# Reading a nanobody interface with a C2 domain-containing protein

The target is a C2 domain-containing protein from Brassiceae, and the sequence here may be a single domain of it. Its binding site spans strands, loops and a helical stretch, mixing exposed hydrophobic side chains with charged ones.

Target sequence: MDAEGKAEGKRVQEAASTELVVDIYQGFTIDERDLTQPSKDPGYYRVLVWIDGKDVHGTKVVKSFVGFHQFNERLVIDLHSFDYKYIYIELQRGACFKDPGTSNGTVVMGRAKIRLPPWNSCNKFAFKANLIGLNSDPCVVAKGYLNVSMYLHRYRA

Starting nanobody: EVQLLESGGGEVQPGGSLRLSCAASGFTLADYMSSWYRQAPGKQREWVSVIFPDGVTFYAESVKGRFTISRDNAKNTLYLQMSSLRAEDTAVYYCAKFDPDLSPKKTRLKIYWGQGTLVTVKP

This is the structural model for those sequences.
């Protein structure tokens, strides 16, 4: 609680807000079948990001070839509580994504579970988010990664 | 102009070694996924190995443990170190650059291939 909030107790709830800023750069999925016979046509991919499953954020859909995905998109997630520990990231492939969170005809390529920055940090953390296949089937979902950065942004509304 | 020039092929006895090179020009090799492919006479081209911009590598099962892909960023050159060569490794070897066209109306993958370098493993 800041000094103004403590002096004026009622302003504490509105004195600061915290956002998680997540940049999704490029991603790579490794699938030997795709590498052996690369399609000349694109696949359609997006990344979903969430903390508790009730508030899912998604990138725009990108066209990708041969497991090479360029998202280059910022997602901003409001943190309503400071007791969260992890962010979850999911790479999806699908024919059509009309709404975020819609899974009609969608294949989950892989997921990552990443620890949030320390709540008292202002630092930006850049890393590779390793994608783990849901069925542990290397022939269907290749292991891959996303290049990601994130940081906590605090502001007063 | 994008150019890929393979070299280092030749004849070798079974169990021998060769190092293939792919000199790239017109683009920065380290910014792209770079791959080796090979095509044996009468067969379809097949993937051999890939290296990603961050240096992570993967191999086709048939060459795993025998071949090593690497990249020299200062020389803008891709390498394939081949060892424990077998007769079935006889092929023309190609390096490839994948160049997606992501424009909204003409989206297709363009693959740039080198001219190839022949590897012959004698019986």
């Amino acid at each position: 609680m800041d000094a103004e909030g403590k002096a004026e107790g009622k302003r504490v709830q509105e004195a600061a807000s915290t956002e998680l800023v997540v940049d999704i750069y490029q991603g790579f999925t490794i699938d030997e079948r795709d590498l052996t016979q690369p399609s000349k046509d694109p696949g359609y991919y997006r990344v979903l990001v969430w903390i508790d499953g009730k508030d899912v954020h998604g990138t725009k859909v990108v066209k990708s070839f041969v497991g090479f995905h360029q998202f280059n998109e910022r997602l901003v997630i409001d943190l309503h509580s400071f007791d969260y520990k992890y962010i979850y990231i999911e790479l999806q492939r699908g024919a059509c994504f009309k709404d975020p969170g819609t899974s009609n005809g969608t294949v989950v390529m892989g997921r990552a579970k990443i620890r949030l920055p320390p709540w008292n940090s202002c630092n930006k953390f850049a890393f590779k988010a390793n994608l783990i296949g849901l069925n542990s089937d290397p022939c269907v979902v290749a292991k891959g990664y996303l290049n990601v950065s994130m940081y906590l942004h605090r502001y007063r509304a | 102009e994008v150019q890929l020039l393979e070299s280092g092929g030749g004849e070798v006895q079974p169990g021998g070694s060769l190092r293939l090179s792919c000199a790239a020009s017109g683009f920065t090799l380290a910014d792209y996924m770079s791959s080796w492919y090979r095509q044996a006479p009468g067969k379809q081209r097949e993937w051999v190995s890939v290296i990603f911009p961050d240096g992570v590598t993967f191999y086709a099962e048939s060459v795993k443990g025998r071949f090593t892909i690497s990249r020299d960023n200062a020389k803008n050159t891709l390498y394939l170190q081949m060892s424990s060569l077998r007769a079935e490794d006889t092929a023309v070897y190609y390096c490839a650059k994948f160049d997606p066209d992501l424009s909204p109306k003409k989206t297709r993958l363009k693959i740039y291939w080198g001219q190839g370098t022949l590897v012959t493993v004698k019986p």

Residues are numbered sequentially along each chain, not by an antibody scheme. All structures and binding outcomes here come from computation, and none has been measured.

At the start, the binder's CDR2 loop lies against target Phe28, Ile30 and Tyr145, while its framework meets target Glu32 and Leu35. CDR3 covers the target loops around Pro38 and Phe65. Each design modifies the current lead, which is initially this nanobody.

## 1. Pro104→Ala

What happens when CDR3 trades a rigid proline for alanine?

Prediction: The design is a poorer predicted binder. Binder Pro104 only grazes target Lys63, so its ring may matter more for loop shape than for contact. The variant cannot be placed reliably, which leaves that idea uncertain.

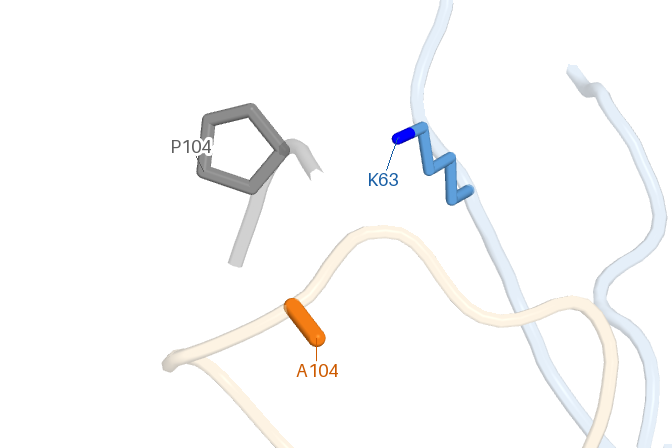
Pro104→Ala overlaid on the earlier pose, with the old side chain gray, the new one orange and target Lys63 blue. Only one of the repeated predictions is pictured each time, with dashes for its possible hydrogen bonds; the text goes by what most predictions agree on, which may be fewer bonds.

## 2. Phe52→Leu, Val56→Asn, Thr107→Asn

How does the binder fare with leucine and asparagine in CDR2, plus another asparagine in CDR3?

Prediction: Predicted affinity increases greatly, and this becomes the current lead. Leu52 keeps the phenylalanine's contact with target Phe28 and exchanges target Ile30 for Tyr145. Asn56 gives up valine's packing on target Tyr145. Asn107 merely brushes target Lys63 and Phe65, whereas threonine rests on target Pro42 and Phe65. Binder Asp54 also gains a salt bridge to target Lys128. This comparison cannot credit any single change.

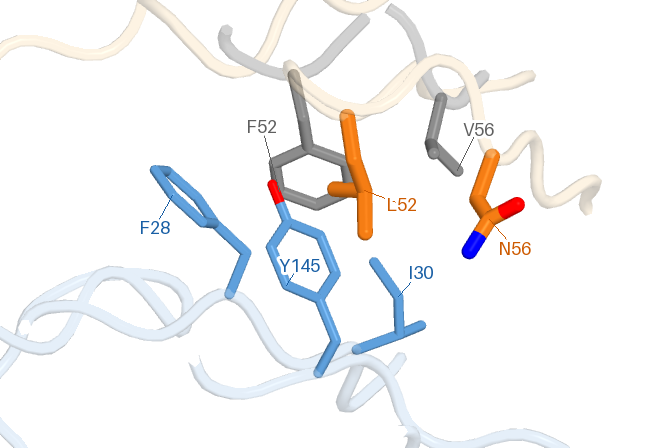
Phe52→Leu and Val56→Asn beside target Phe28, Ile30 and Tyr145.

## 3. Leu102→Gly

What follows from removing this CDR3 side chain?

Prediction: The calculation favors the change, which is carried forward. Position 102 loses its contact with target Phe65 and the pose shifts. Binder Pro53 reaches target Phe68, and binder Asp54 trades its salt bridge for a hydrogen bond to target Tyr145. Glycine's flexibility may permit this resettling.

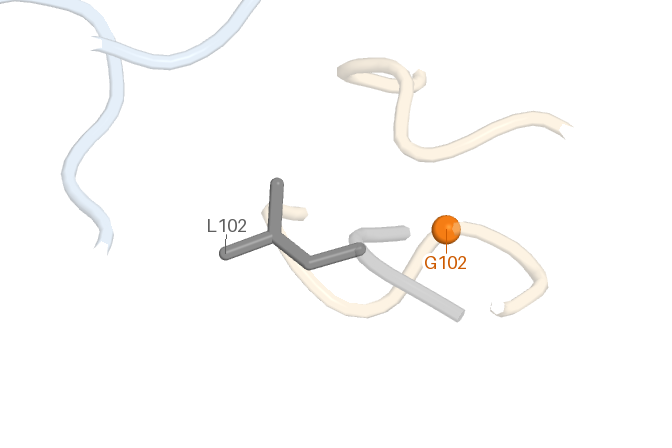
Leu102→Gly, with the earlier binder overlaid on the new pose.

## 4. Leu52→Val, Phe98→Ile, Ile111→Met

What do three hydrophobic exchanges across CDR2 and CDR3 do?

Prediction: Predicted affinity decreases. Leu52 touches target Phe28, Phe68 and Tyr145, but the shorter valine keeps only the first. Phe98's packing on target Pro38 and Val66 gives way to glancing contacts, and Met111 only skims target Pro38. Looser packing probably contributes, though the three effects cannot be separated.

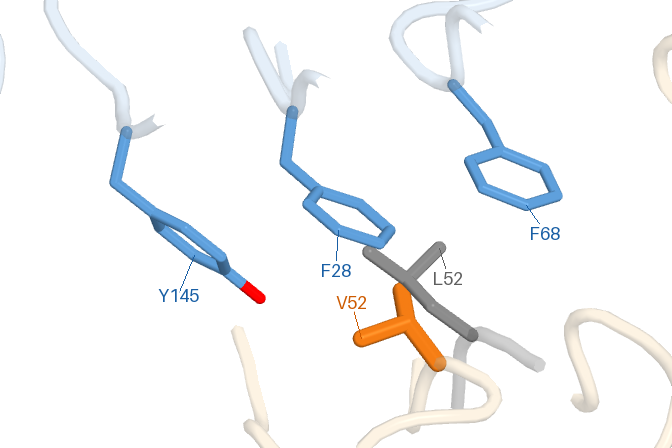
Leu52→Val with target Phe28, Phe68 and Tyr145.

## 5. Ser34→Met, Pro100→Ile

How does the binder respond to larger hydrophobic residues in CDR1 and CDR3?

Prediction: This is a better predicted binder and becomes the current lead. Ile100 keeps proline's contact with target Phe65 and adds target Phe68, plausibly covering more aromatic surface. Neither residue at binder position 34 touches the target steadily, but methionine could act indirectly.

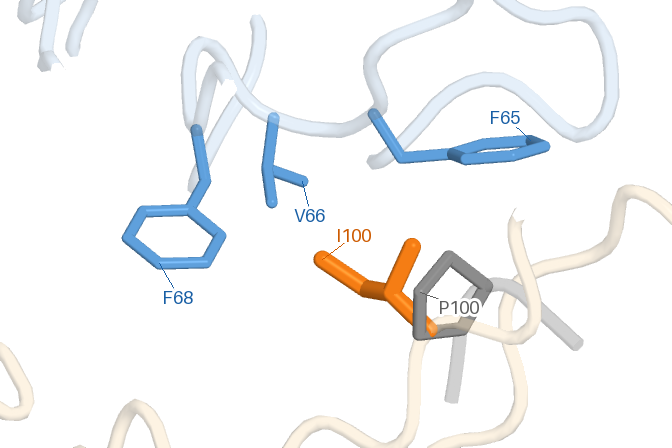
Pro100→Ile near target Phe65, Val66 and Phe68.

## 6. Ile100→Arg, Asn107→Lys, Arg108→His

What if positive charge is added and redistributed along CDR3?

Prediction: The calculation strongly disfavors this design. Isoleucine's packing on target Phe65 and Phe68 dwindles to a faint touch of the latter. Lys107 loses asparagine's packing on target Lys63 and Phe65, and position 108 stays peripheral. Charged side chains may suit this hydrophobic, lysine-bordered patch poorly.

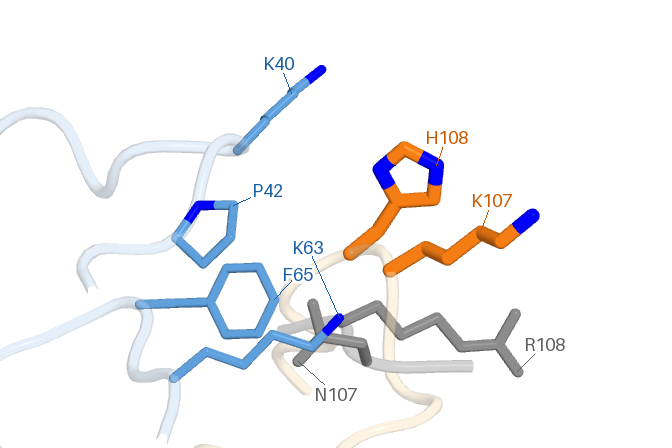
Asn107→Lys and Arg108→His near target Lys40, Pro42, Lys63 and Phe65.

## 7. Phe98→Leu, Arg108→Ser, Ile111→Val

What comes of shrinking three CDR3 side chains?

Prediction: Predicted affinity decreases sharply. Leu98 still meets target Val66, Val111 still meets target Pro38, and Ser108 brushes target Phe65 as arginine does. These contacts explain little, although farther away binder Asp54 loses its hydrogen bond to target Asn147.

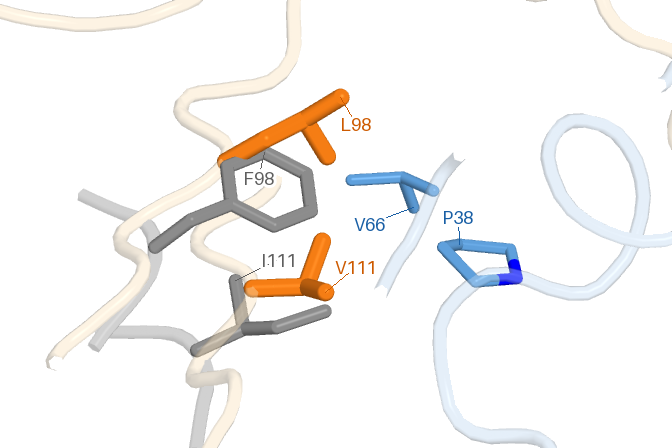
Phe98→Leu and Ile111→Val with target Pro38 and Val66.

## 8. Leu109→Phe

How does an aromatic ring fare at this CDR3 position?

Prediction: It makes a poorer predicted binder. Leucine rests on target Phe65, and phenylalanine reaches target Pro38 and Val66 as well. However, binder Leu52 loses target Phe68, so the added bulk may disturb the fit elsewhere.

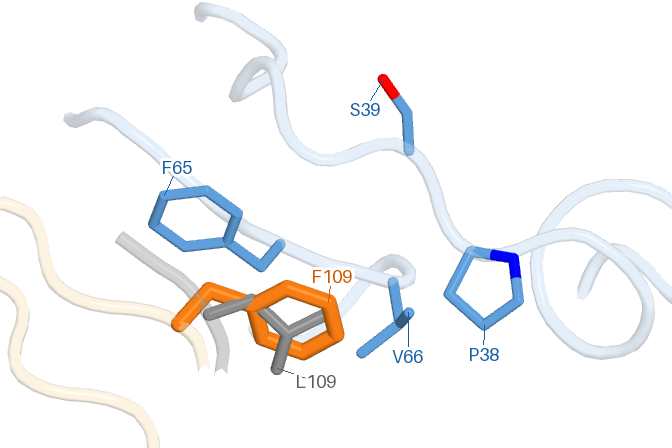
Leu109→Phe among target Pro38, Ser39, Phe65 and Val66.

## 9. Leu52→Phe

What happens when this CDR2 position returns to its starting residue?

Prediction: The design is a far poorer predicted binder. Leu52 fits against target Phe28 and Phe68, while the phenylalanine variant has no dependable pose. The ring may be too bulky here, which suggests that leucine contributes to the gain in design 2.

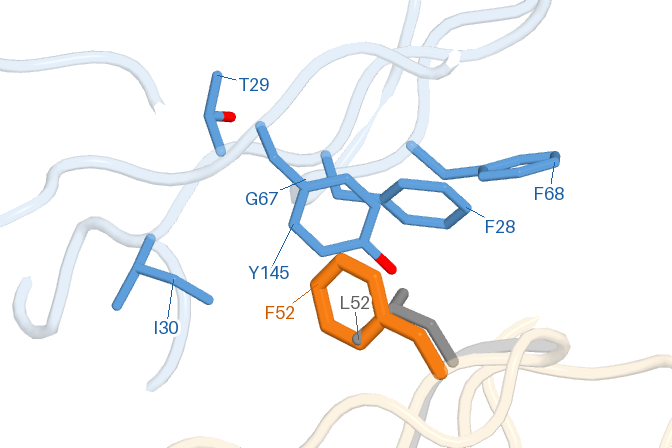
Leu52→Phe near target Phe28, Ile30, Phe68 and Tyr145.

## 10. Asn56→Arg, Tyr59→Trp, Leu109→Val

What results from two larger CDR2 residues and a smaller one in CDR3?

Prediction: The combination is heavily disfavored by the calculation. In the current lead, Asn56 hydrogen-bonds to target Lys128 and Tyr145. Arginine instead puts a positive charge beside that lysine, a likely source of repulsion. Trp59 reaches target Val141, Val109 adds target Lys40, and the pose shifts, so the cause may be shared.

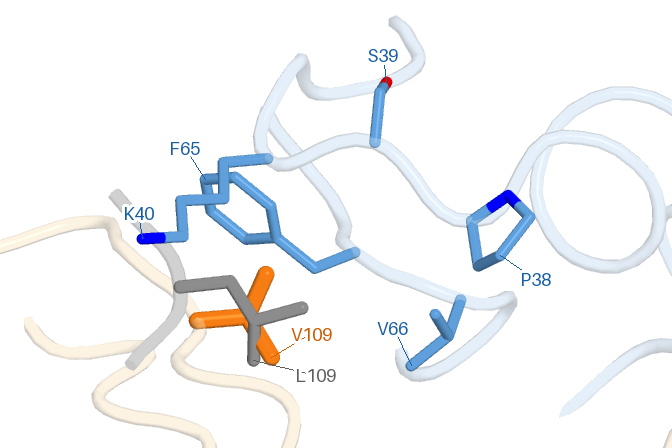
Leu109→Val near target Pro38, Lys40, Phe65 and Val66.

## 11. Leu109→Ile

Does moving this CDR3 side chain's branch point matter?

Prediction: Predicted affinity decreases. Ile109 keeps target Phe65 and adds packing and a backbone hydrogen bond with target Lys40. As in design 8, binder Leu52 parts from target Phe68, and here binder Met33 does too. Those losses may outweigh the local gains.

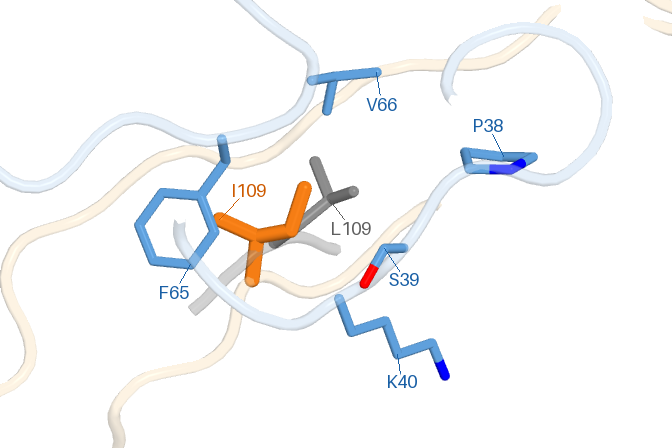
Leu109→Ile beside target Pro38, Lys40, Phe65 and Val66.

## 12. Asp54→Ser

What if a small hydroxyl replaces this CDR2 carboxylate?

Prediction: A large decrease in predicted affinity follows. Asp54 hydrogen-bonds to target Tyr145 and Asn147 and leans against the tyrosine, which serine scarcely reaches. Serine probably lacks the length and the second oxygen to serve both partners.

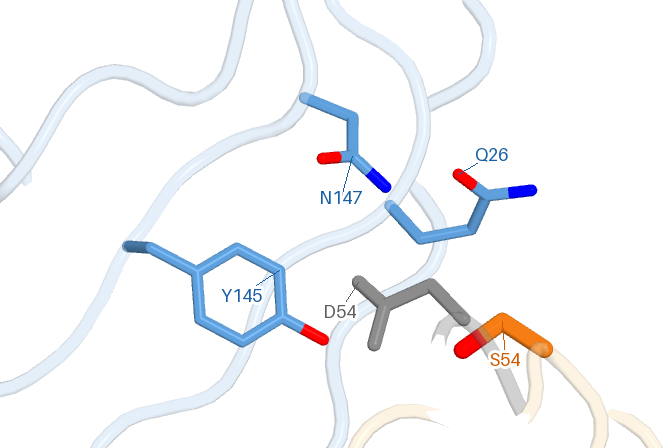
Asp54→Ser with target Gln26, Tyr145 and Asn147.

## 13. Ile111→Val

What does one carbon fewer do near the end of CDR3?

Prediction: The calculation strongly disfavors it. Ile111 sits against target Pro38, while valine makes only marginal contact. Reach may matter, but valine retains that contact in design 7, which also fares badly, so the contacts give an incomplete explanation.

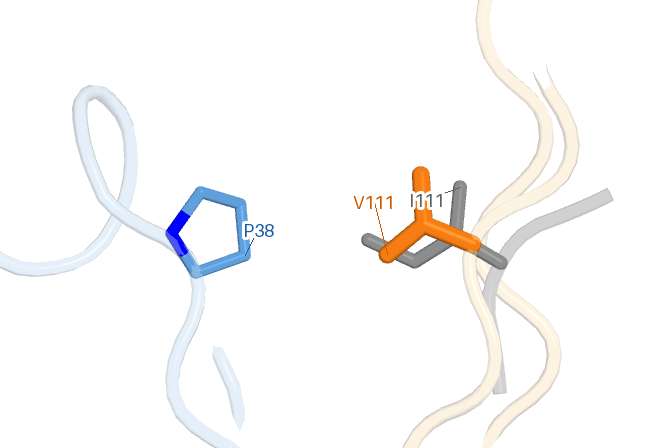
Ile111→Val next to target Pro38.

## 14. Phe98→Ile

How does isoleucine fare in place of this CDR3 ring, with nothing else changed?

Prediction: The result is a much poorer predicted binder. Phe98 lies against target Val66, and the variant's placement is too uncertain to interpret. The ring may supply a broad surface or support the base of the loop.

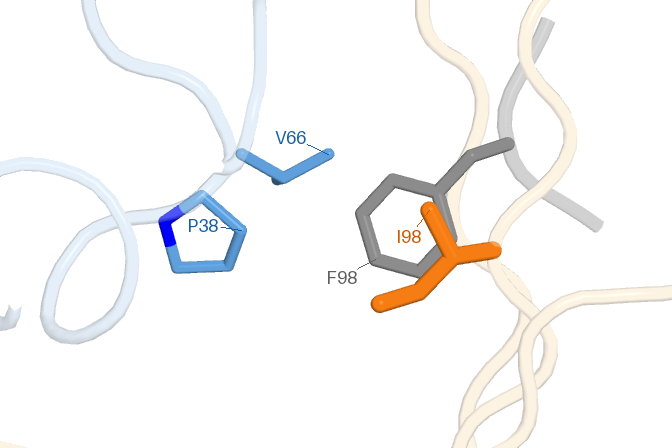
Phe98→Ile near target Pro38 and Val66.

## 15. Phe98→Leu

And what about leucine, which branches farther from the backbone?

Prediction: Predicted affinity again decreases steeply. No trustworthy pose shows whether leucine keeps the ring's contact with target Val66. Together, the two replacements suggest that hydrophobicity alone is insufficient at binder position 98.

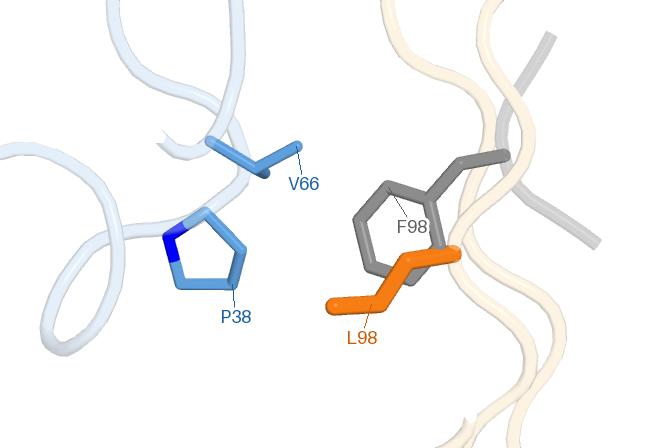
Phe98→Leu near target Pro38 and Val66.

## 16. Gly102→Leu

What happens if leucine returns to this CDR3 position?

Prediction: The design is a better predicted binder and becomes the current lead. Glycine has no lasting contact, whereas leucine lies against target Lys63 and Phe65. Design 3 favors the opposite change, but the binder now carries Met34 and Ile100, which may position the loop to use leucine better.

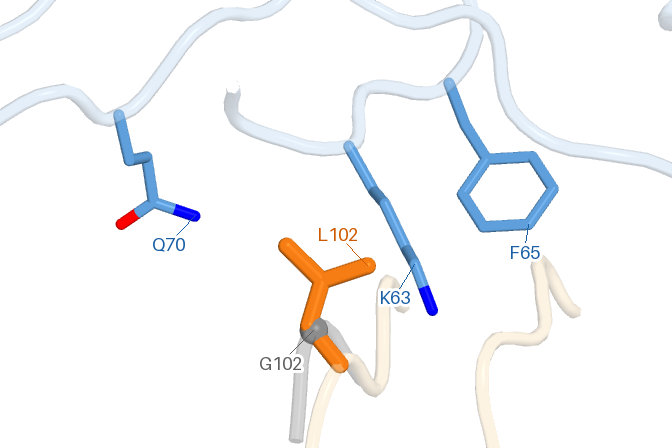
Gly102→Leu with target Lys63, Phe65 and Gln70.

## 17. Leu102→Val

How does the shorter valine compare at the same position?

Prediction: Predicted affinity is essentially unchanged, and the current lead keeps leucine. Valine also contacts target Lys63 and Phe65, suggesting that either branched side chain covers this patch adequately.

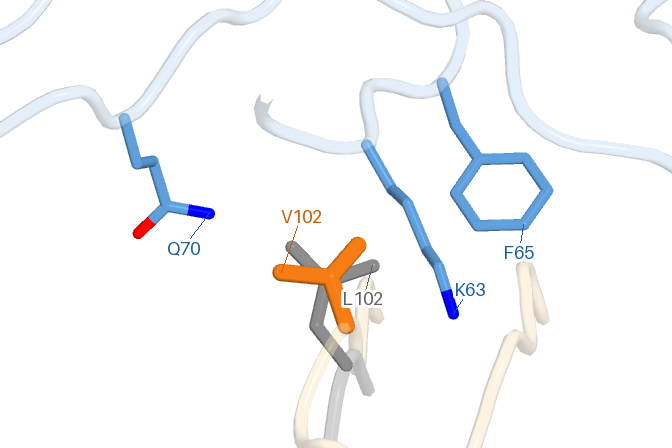
Leu102→Val with target Lys63, Phe65 and Gln70.

## What this target wants from a binder

Design 16 is the best overall, a far better predicted binder than the start, with a confidently modelled interface. It carries Ser34→Met, Phe52→Leu, Val56→Asn, Pro100→Ile and Thr107→Asn.

Final sequence: EVQLLESGGGEVQPGGSLRLSCAASGFTLADYMMSWYRQAPGKQREWVSVILPDGNTFYAESVKGRFTISRDNAKNTLYLQMSSLRAEDTAVYYCAKFDIDLSPKKNRLKIYWGQGTLVTVKP

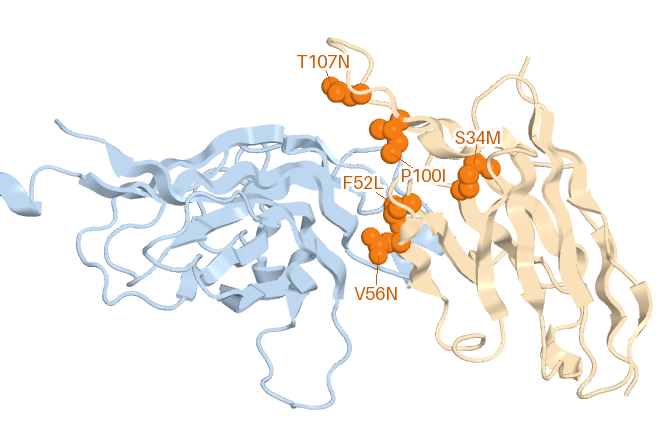
The final complex, with the target pale blue, the binder pale orange and side chains that differ from the start as orange spheres.

In CDR2, the predictions favor leucine at 52 against target Phe28 and Phe68, and aspartate at 54 bonding to target Tyr145 and Asn147. Neutral Asn56 adds a hydrogen bond to target Lys128, though it is never tested alone. Binder Tyr37, Trp47 and Phe58 extend the interface and are never varied.

In CDR3, they favor well-fitted hydrophobic side chains: Phe98 on target Val66, Leu109 on target Phe65, Ile111 on target Pro38, and probably Ile100 across target Phe65 and Phe68. In that setting, position 102 accepts leucine or valine.

The predictions argue against phenylalanine at binder position 52, serine at 54, aliphatic replacements at 98, phenylalanine or isoleucine at 109, and valine at 111. Arginine at 56 or 100 also looks unfavorable, although that evidence comes only from combined changes.